# A minibinder against a Bacillota organic solvent tolerance-like protein

The target is an organic solvent tolerance-like N-terminal domain-containing protein from Bacillota, and the sequence used here may be a single domain of it. Its binding site spans several strands bearing both hydrophobic and charged side chains, a helical stretch near the N terminus, and the neighbouring loops.

Target sequence: MPGVVIASPFPFPDHEATTNVVVYQEQDTEDQGPISTVLYDGPAIYDEKAKIVYNKDSKQISLSGMLIIHGDVQALEGKTAFQGFVLIGEEKKQIYTVRKPKLLGVIYSTEIDLL

Starting design, an 84-residue minibinder: SPENLNEPVYVKVRLEFEGEDVVWPFAARRGEARDPRKLRRALREAIREMAPEMSSRTINRILRIVARGGASIRVWPAPGSRNQ

A model of the two together, with the target as the first chain:
Amino acid sequence: MPGVVIASPFPFPDHEATTNVVVYQEQDTEDQGPISTVLYDGPAIYDEKAKIVYNKDSKQISLSGMLIIHGDVQALEGKTAFQGFVLIGEEKKQIYTVRKPKLLGVIYSTEIDLL
Amino acid sequence: SPENLNEPVYVKVRLEFEGEDVVWPFAARRGEARDPRKLRRALREAIREMAPEMSSRTINRILRIVARGGASIRVWPAPGSRNQ
């Protein structure tokens, strides 16, 4: 069962969220290999534009795109982005960062940068 | 090319402000969204409507960040556009 999403009460361009995505996390186990947990399964705005960013060590990171999900995907936070992935069609993309910008103190969207 | 400058659009302005990641979504016309000065004017009016207690000084600080390119700006057509 996908994780809980708290919808933002503010208008969002839902008609632009035409890409179905599965956001999940892999966790290693001692003897059974990695276990996958689905954090979100639903529509997103998918901006497939490559972008170069720099980490804290000034190393170049190449992003393949980003996702914008309406509301707060509560299970997807900074530490859960560790070993986080997104399935778009048959493509598996690794999560680089997750942002949850706020409007008047309320999380408006969950925004995911993809490697 | 998007030549209909009267098309209603949603604008999302996202920036870091005082250590927080914040967003200001608002309605505008495409012509306003394309002109940096008109965009900032529309953003000012949207902030005043959504946060009427915010001081002009704070609003001006936000607008200065946007003017210097410190914000991510995204624009989408509004759903169910009127007068299509």
């Amino acid at each position: 069962m996908p994780g809980v999403v708290i919808a933002s009460p503010f208008p969002f361009p839902d008609h632009e969220a035409t890409t179905n995505v599965v956001v999940y996390q892999e966790q290693d186990t001692e003897d059974q290999g990695p276990i996958s947990t689905v954090l979100y399964d639903g529509p997103a705005i998918y901006d497939e534009k490559a972008k170069i960013v720099y980490n804290k060590d000034s190393k170049q990171i190449s992003l393949s795109g980003m996702l914008i999900i309406h509301g707060d995907v509560q299970a997807l936070e900074g530490k859960t982005a560790f070993q986080g992935f997104v399935l778009i069609g048959e493509e598996k993309k690794q999560i680089y960062t997750v942002r949850k910008p706020k409007l008047l103190g309320v999380i408006y969207s969950t925004e995911i940068d993809l490697l | 090319s998007p030549e209909n400058l009267n098309e209603p659009v949603y604008v999302k302005v996202r920036l870091e402000f005082e250590g927080e990641d914040v967003v200001w979504p608002f309605a505008a016309r495409r012509g306003e969204a394309r002109d940096p000065r008109k965009l900032r004017r529309a953003l000012r009016e949207a902030i005043r409507e959504m946060a009427p207690e915010m001081s002009s000084r704070t609003i001006n600080r936000i607008l200065r960040i946007v003017a210097r390119g410190g914000a991510s700006i995204r624009v989408w057509p509004a759903p169910g556009s009127r007068n299509q």

All structures and binding effects described here come from computation rather than measurement.

The starting binder meets the target mainly through three strands. The first carries Tyr10, Lys12 and Arg14. The second, including Asp21 through Pro25, runs along the target loop from Pro101 to Leu104. The third presents Arg74, Trp76 and Pro77. Each round makes a change to the parent, meaning the best design so far, and is judged against it.

## The second and third strands

Round 1 puts leucine in place of the binder's Pro77, a third-strand residue whose backbone hydrogen-bonds to target His15. The variant is a far poorer predicted binder than the parent. It has no reliably modelled position on the target, so its contacts cannot be read. Proline restricts the backbone, and that restraint may be what holds this part of the strand against His15.

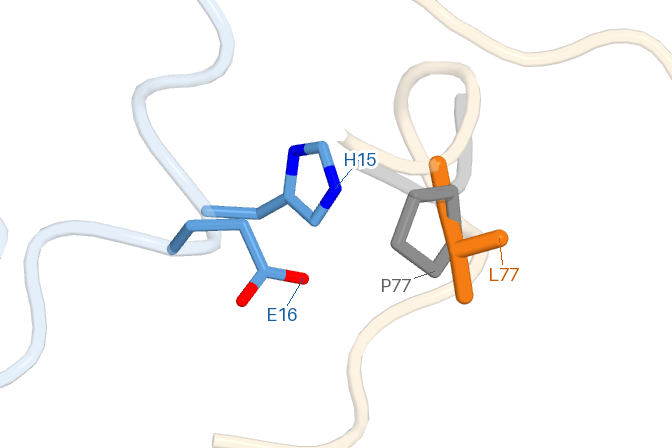
Leucine in place of Pro77, overlaid on the parent's pose near target His15 and Glu16, with the old side chain gray, the new one orange and target residues blue. Here and below, any dashes link polar atoms that lie close in one sampled model; only those that persist from model to model count as bonds in the text.

Round 2 tries tryptophan in place of Val23 on the binder's second strand. The valine rests against target Pro101, Leu103 and Tyr108, while its backbone pairs with that of target Lys102. This change is predicted to weaken binding greatly. No trustworthy arrangement of the complex emerges, perhaps because the indole is too large to fit while the two backbones stay paired.

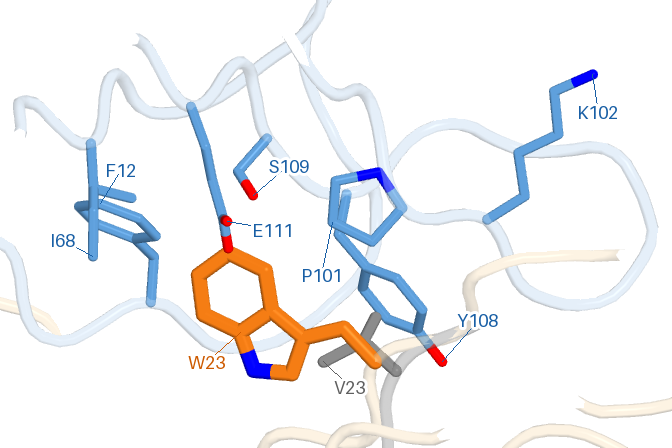
Tryptophan in place of Val23, with target residues including Pro101, Lys102 and Tyr108.

In round 3, proline stands in place of the binder's Arg74, which lies against target Asp47 and Met66 and forms a salt bridge with the aspartate. The design scores far below the parent, and its placement on the target is uncertain. Proline removes both the positive charge and the backbone amide hydrogen, so it probably disturbs the strand as well as giving up the salt bridge.

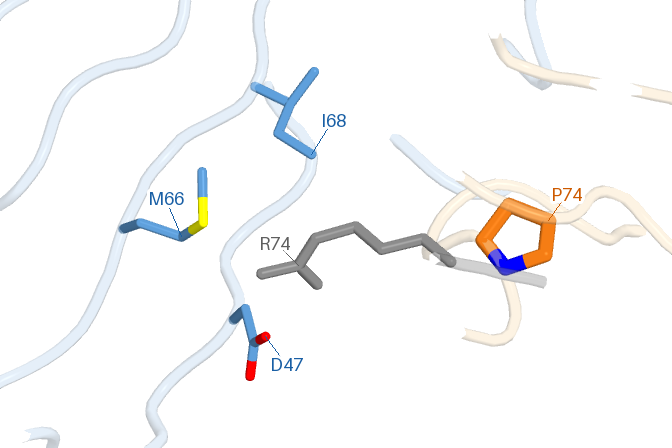
Proline in place of Arg74, overlaid on the parent's pose beside target Asp47, Met66 and Ile68.

Round 4 puts asparagine in place of binder Val23, the residue nestled among target Pro101, Leu103 and Tyr108. Affinity is expected to fall sharply, and the binder finds no dependable pose. Asparagine is near valine in size, but it is polar and less suited to a strand. Taken with the tryptophan result, this suggests that the position needs a side chain both compact and hydrophobic.

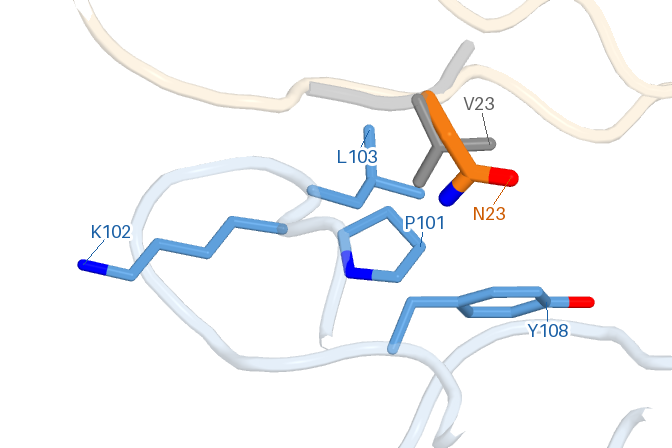
Asparagine in place of Val23, with target Pro101, Lys102, Leu103 and Tyr108.

Round 5 tests lysine in place of Arg74, the binder's contact with target Asp47 and Met66. The result is a poorer predicted binder. Lysine keeps the salt bridge to Asp47 but loses the close packing against both residues. Charge seems to be only part of the job here, with arginine's longer reach and flat guanidinium group covering surface that lysine does not.

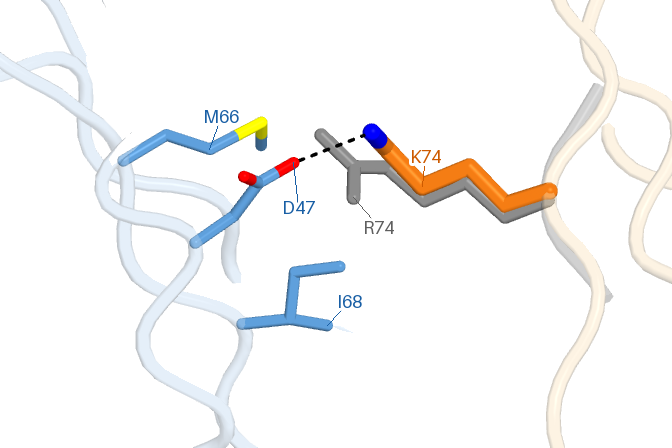
Lysine in place of Arg74, with target Asp47, Met66 and Ile68.

## The first helix, behind the interface

Round 6 introduces serine in place of Gly31, which sits in the binder's first helix and has no lasting contact with the target. The change is predicted to strengthen binding, and the Ser31 design becomes the parent. Serine makes no consistent contact either, so the interface does not explain the gain. Replacing a flexible glycine may steady the binder's own fold.

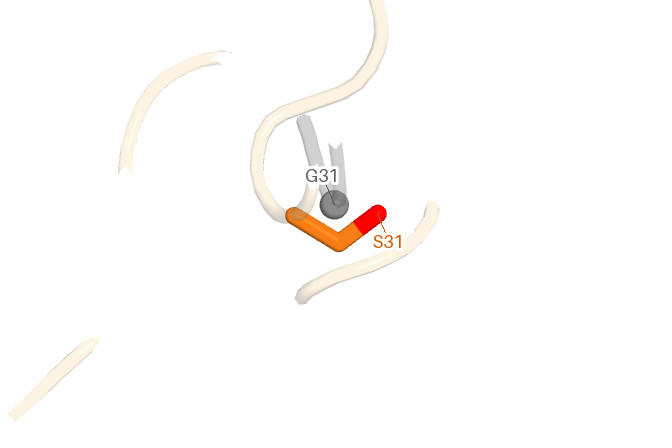
Serine in place of Gly31, with no target residue near enough to be drawn.

## The edges at target His15 and Lys102

Round 7 puts arginine in place of binder Pro77, whose backbone bonds to target His15. The variant scores below the parent. That hydrogen bond survives, so the listed cause cannot be a broken link to His15; the loss more likely comes from giving up proline's rigidity.

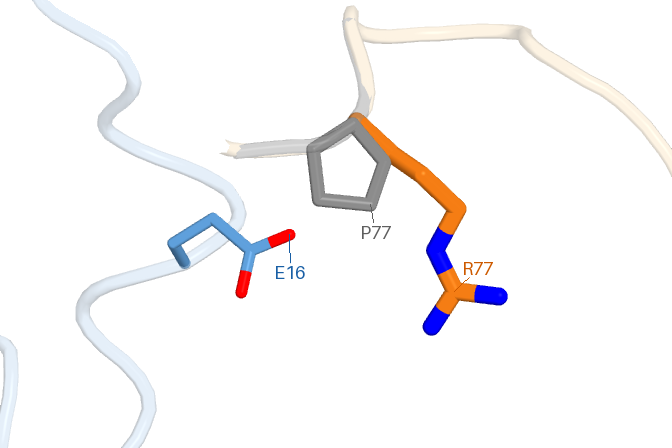
Arginine in place of Pro77, with target Glu16.

Round 8 has threonine in place of Asp21 on the binder's second strand. The aspartate leans on target Pro101 and shares a backbone hydrogen bond with target Lys102. On this parent, the change is expected to hurt badly. The complex is too uncertain to show new contacts. One possibility is that this interface depends heavily on the backbone pairing and cannot absorb a disturbance there.

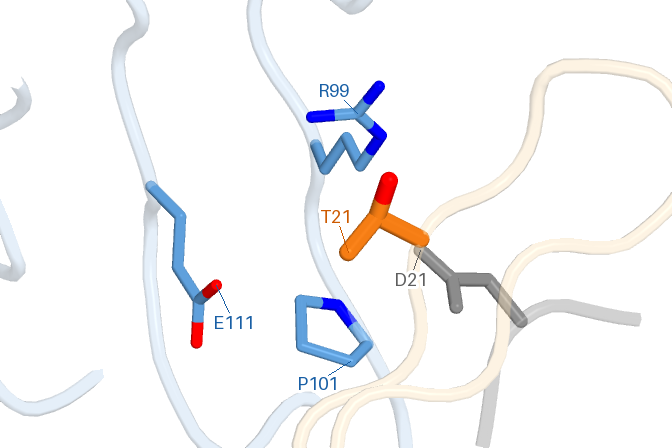
Threonine in place of Asp21, overlaid on the parent's pose with target Arg99, Pro101 and Glu111.

Next door, round 9 puts alanine in place of binder Val22, which only grazes target Pro101 and Lys102. The variant is a much poorer predicted binder. Alanine still brushes Lys102, and losing a faint touch on Pro101 hardly accounts for so large a drop. Valine's branching at the beta carbon favors an extended backbone, so its main role may be to keep the second strand in shape.

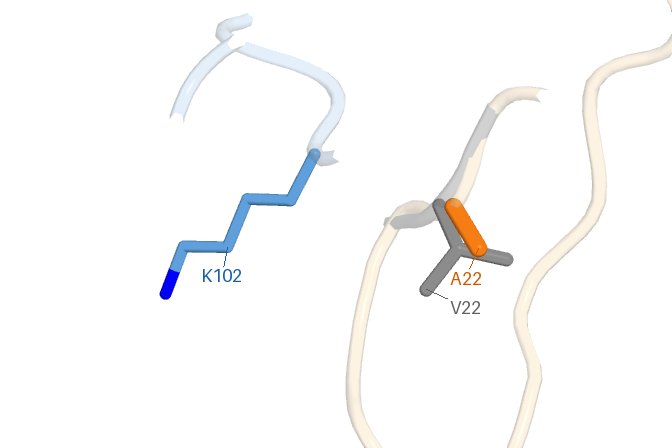
Alanine in place of Val22, with target Lys102.

Round 10 tries serine in place of Pro79, a binder loop residue that sits against target His15. This is expected to reduce affinity substantially. Serine nevertheless stays against His15 and adds a backbone hydrogen bond to it, so the contacts alone would mislead. A looser loop may cost more than the new bond returns.

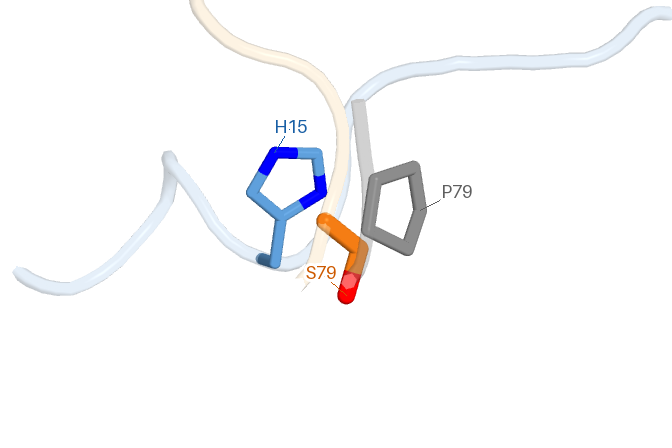
Serine in place of Pro79, with target His15.

In round 11, aspartate goes in place of binder Pro77, the backbone partner of target His15. The design scores far below the parent. The hydrogen bond remains, but binder Arg74 no longer lies against target Met66. Every replacement tried for Pro77 loses the ring's restraint, and aspartate may also be repelled by the nearby target Glu16, which would fit the milder penalty for arginine.

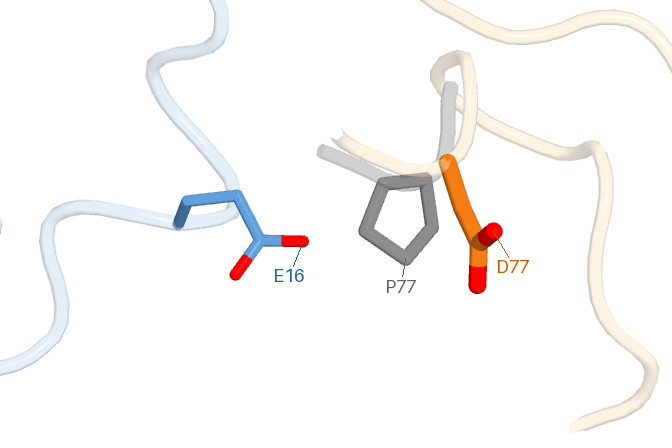
Aspartate in place of Pro77, with target Glu16.

Round 12 sets lysine in place of binder Val22, at the fringe of target Pro101 and Lys102. Binding is predicted to weaken. Lysine keeps both glancing contacts, which leaves the cause unclear. It suits a strand less well than valine does, though its long aliphatic stem may preserve some local packing that alanine cannot.

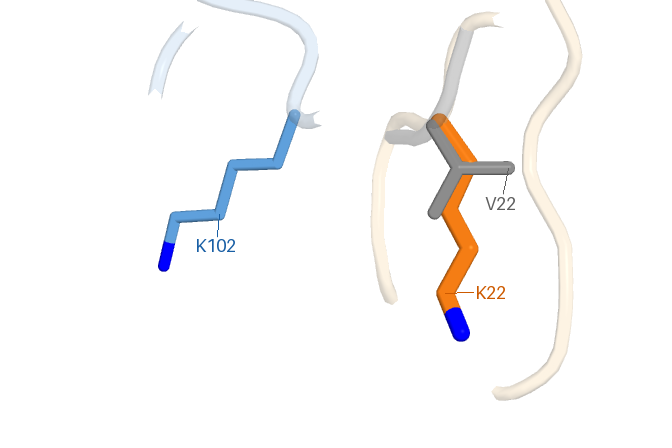
Lysine in place of Val22, with target Lys102.

Round 13 puts leucine in place of the binder's Pro79, which rests on target His15. The change is expected to hurt considerably. Despite being larger and hydrophobic, leucine only skims the histidine. Since serine keeps the contact and also fares poorly, the likeliest shared cause is the loss of the shape that proline gives the loop.

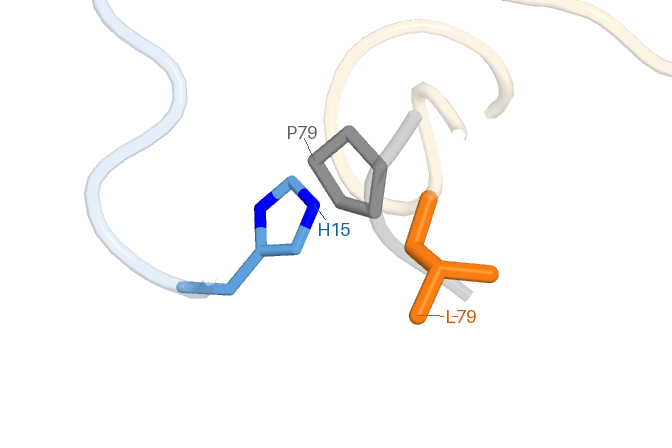
Leucine in place of Pro79, with target His15.

## The first and second strands, around target Tyr108 and Glu111

Round 14 tests tyrosine in place of Lys12, which reaches from the binder's first strand to form a salt bridge with target Glu111. The variant is a far better predicted binder and becomes the parent, now carrying Tyr12 and Ser31. The tyrosine fits against target Ile68, Tyr108 and Glu111 and hydrogen-bonds to target Ser109 and Glu111. Elsewhere, binder Arg14 gains packing against Glu111, while binder Val23 loses its contact with target Leu103.

This patch mixes hydrophobic and polar groups, and tyrosine offers a ring for the former and a hydroxyl for the latter. That pairing plausibly outweighs a salt bridge made by a flexible lysine.

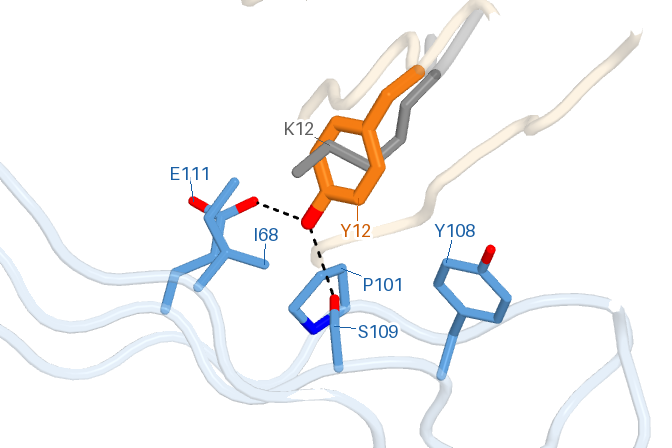
Tyrosine in place of Lys12, with target Ile68, Pro101, Tyr108, Ser109 and Glu111.

Round 15 has isoleucine in place of binder Val22, which lightly touches target Pro101 and Lys102. The design scores about level with the parent, and valine stays. The contacts remain just as faint. Isoleucine shares valine's hydrophobic, beta-branched character, which alanine and lysine lack, so the result fits a role in supporting the strand. The comparison is imperfect, because those two were tried before Tyr12 was present.

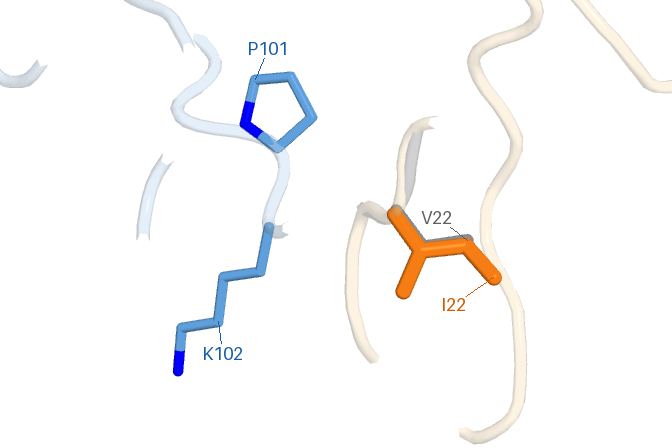
Isoleucine in place of Val22, with target Pro101 and Lys102.

Round 16 again puts threonine in place of binder Asp21, which in this parent lies against target Arg99 and Pro101 and pairs with the backbone of target Lys102. Predicted binding is essentially unchanged, and the parent keeps aspartate. Threonine retains the Pro101 contact and the backbone bond but loses the contact with Arg99. The same change is very costly in round 8, so Tyr12 may anchor the binder well enough to tolerate it. A verdict reached on one parent need not hold on another.

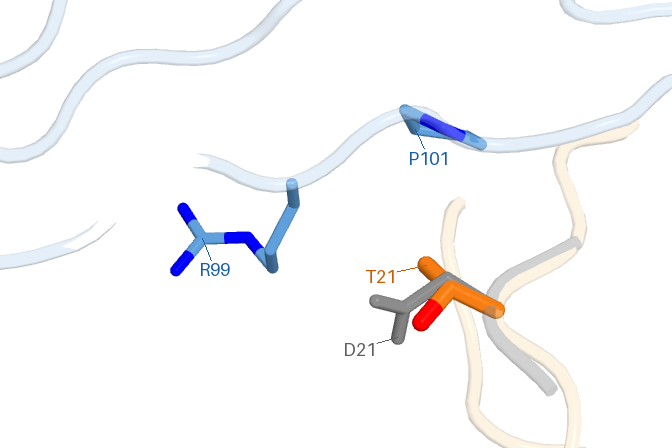
Threonine in place of Asp21, with target Arg99 and Pro101.

Round 17 tries tryptophan in place of Tyr10 on the binder's first strand. In the parent, this tyrosine lies along target Pro11, Phe12 and Pro13 and hydrogen-bonds to the Pro11 backbone and to target Tyr108. The change is expected neither to help nor to hurt appreciably, and it is not carried forward. Tryptophan stays against Pro11 and Pro13 but gives up Phe12 and the hydrogen bonds. Its broader ring may compensate, or those bonds may be worth little in competition with water.

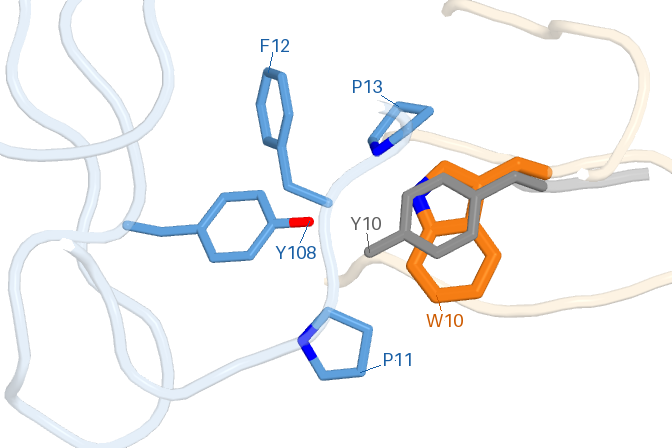
Tryptophan in place of Tyr10, with target Pro11, Phe12, Pro13 and Tyr108.

Round 18 puts tyrosine in place of binder Arg14. The arginine touches target Arg99, Pro101 and Glu111, forming a salt bridge with the glutamate while sitting close to the like charge of Arg99. The change is predicted to weaken binding greatly. Tyrosine still meets Pro101 and Glu111, but the salt bridge is gone, and binder Tyr12 loses its packing against target Ile68 and Glu111. A new salt bridge between binder Glu20 and target Lys102 does not make up the difference. Arg14 probably both pairs with Glu111 and helps seat Tyr12, benefits that appear to exceed any repulsion from Arg99.

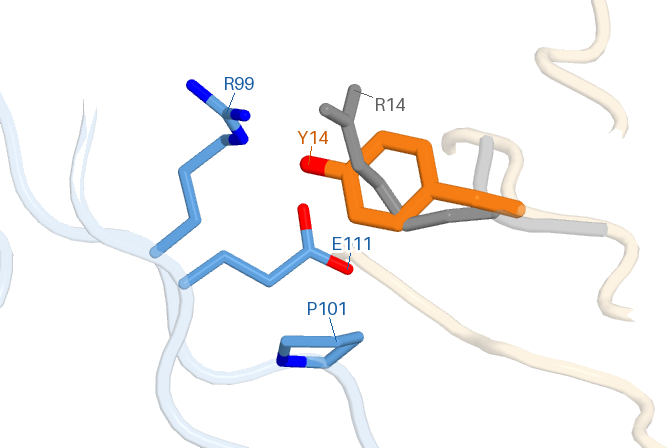
Tyrosine in place of Arg14, with target Arg99, Pro101 and Glu111.

## The whole interface

The best design overall is the one from round 14, with tyrosine in place of Lys12 and serine in place of Gly31. It is a far better predicted binder than the starting design, and its interface is modelled with confidence.

Final sequence: SPENLNEPVYVYVRLEFEGEDVVWPFAARRSEARDPRKLRRALREAIREMAPEMSSRTINRILRIVARGGASIRVWPAPGSRNQ

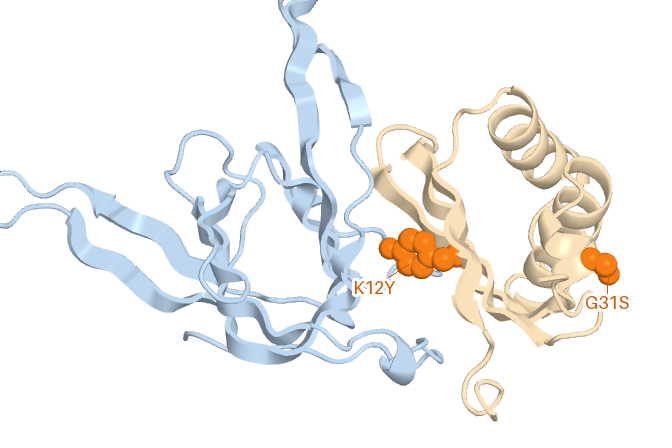
The final complex, with the target pale blue, the binder pale orange, and the changed side chains Tyr12 and Ser31 as orange spheres.

On the binder's first strand, the predictions favor tyrosine at position 12, where it can pack against target Ile68 and Tyr108 and bond to target Ser109 and Glu111. They favor arginine beside it at position 14, paired with the same glutamate. Position 10 accepts either tyrosine or tryptophan against the target's N-terminal prolines.

On the second strand, they favor backbone pairing with target Lys102 through binder positions 21 and 23, with a compact hydrophobic valine at 23 and a beta-branched valine or isoleucine at 22. Aspartate is the safer choice at 21, since threonine is tolerated only in the design with Tyr12. Along the third strand and the loop beyond, they favor arginine at 74, facing target Asp47 and Met66, and prolines at 77 and 79 beside target His15. Away from the interface, serine is preferred to glycine at 31.

Other modelled contacts remain untested. Binder Trp24, Pro25 and Met50 gather around target Leu103; binder Trp76 lies against target Pro13, Glu16, Ile45 and Ile68; and binder Arg82 forms a salt bridge with Glu16.

The predictions argue against a bulky or polar residue at binder position 23, alanine or lysine at 22, tyrosine at 14, and lysine or proline at 74. They also argue against replacing Pro77 or Pro79, even when the substitute keeps the contact with target His15.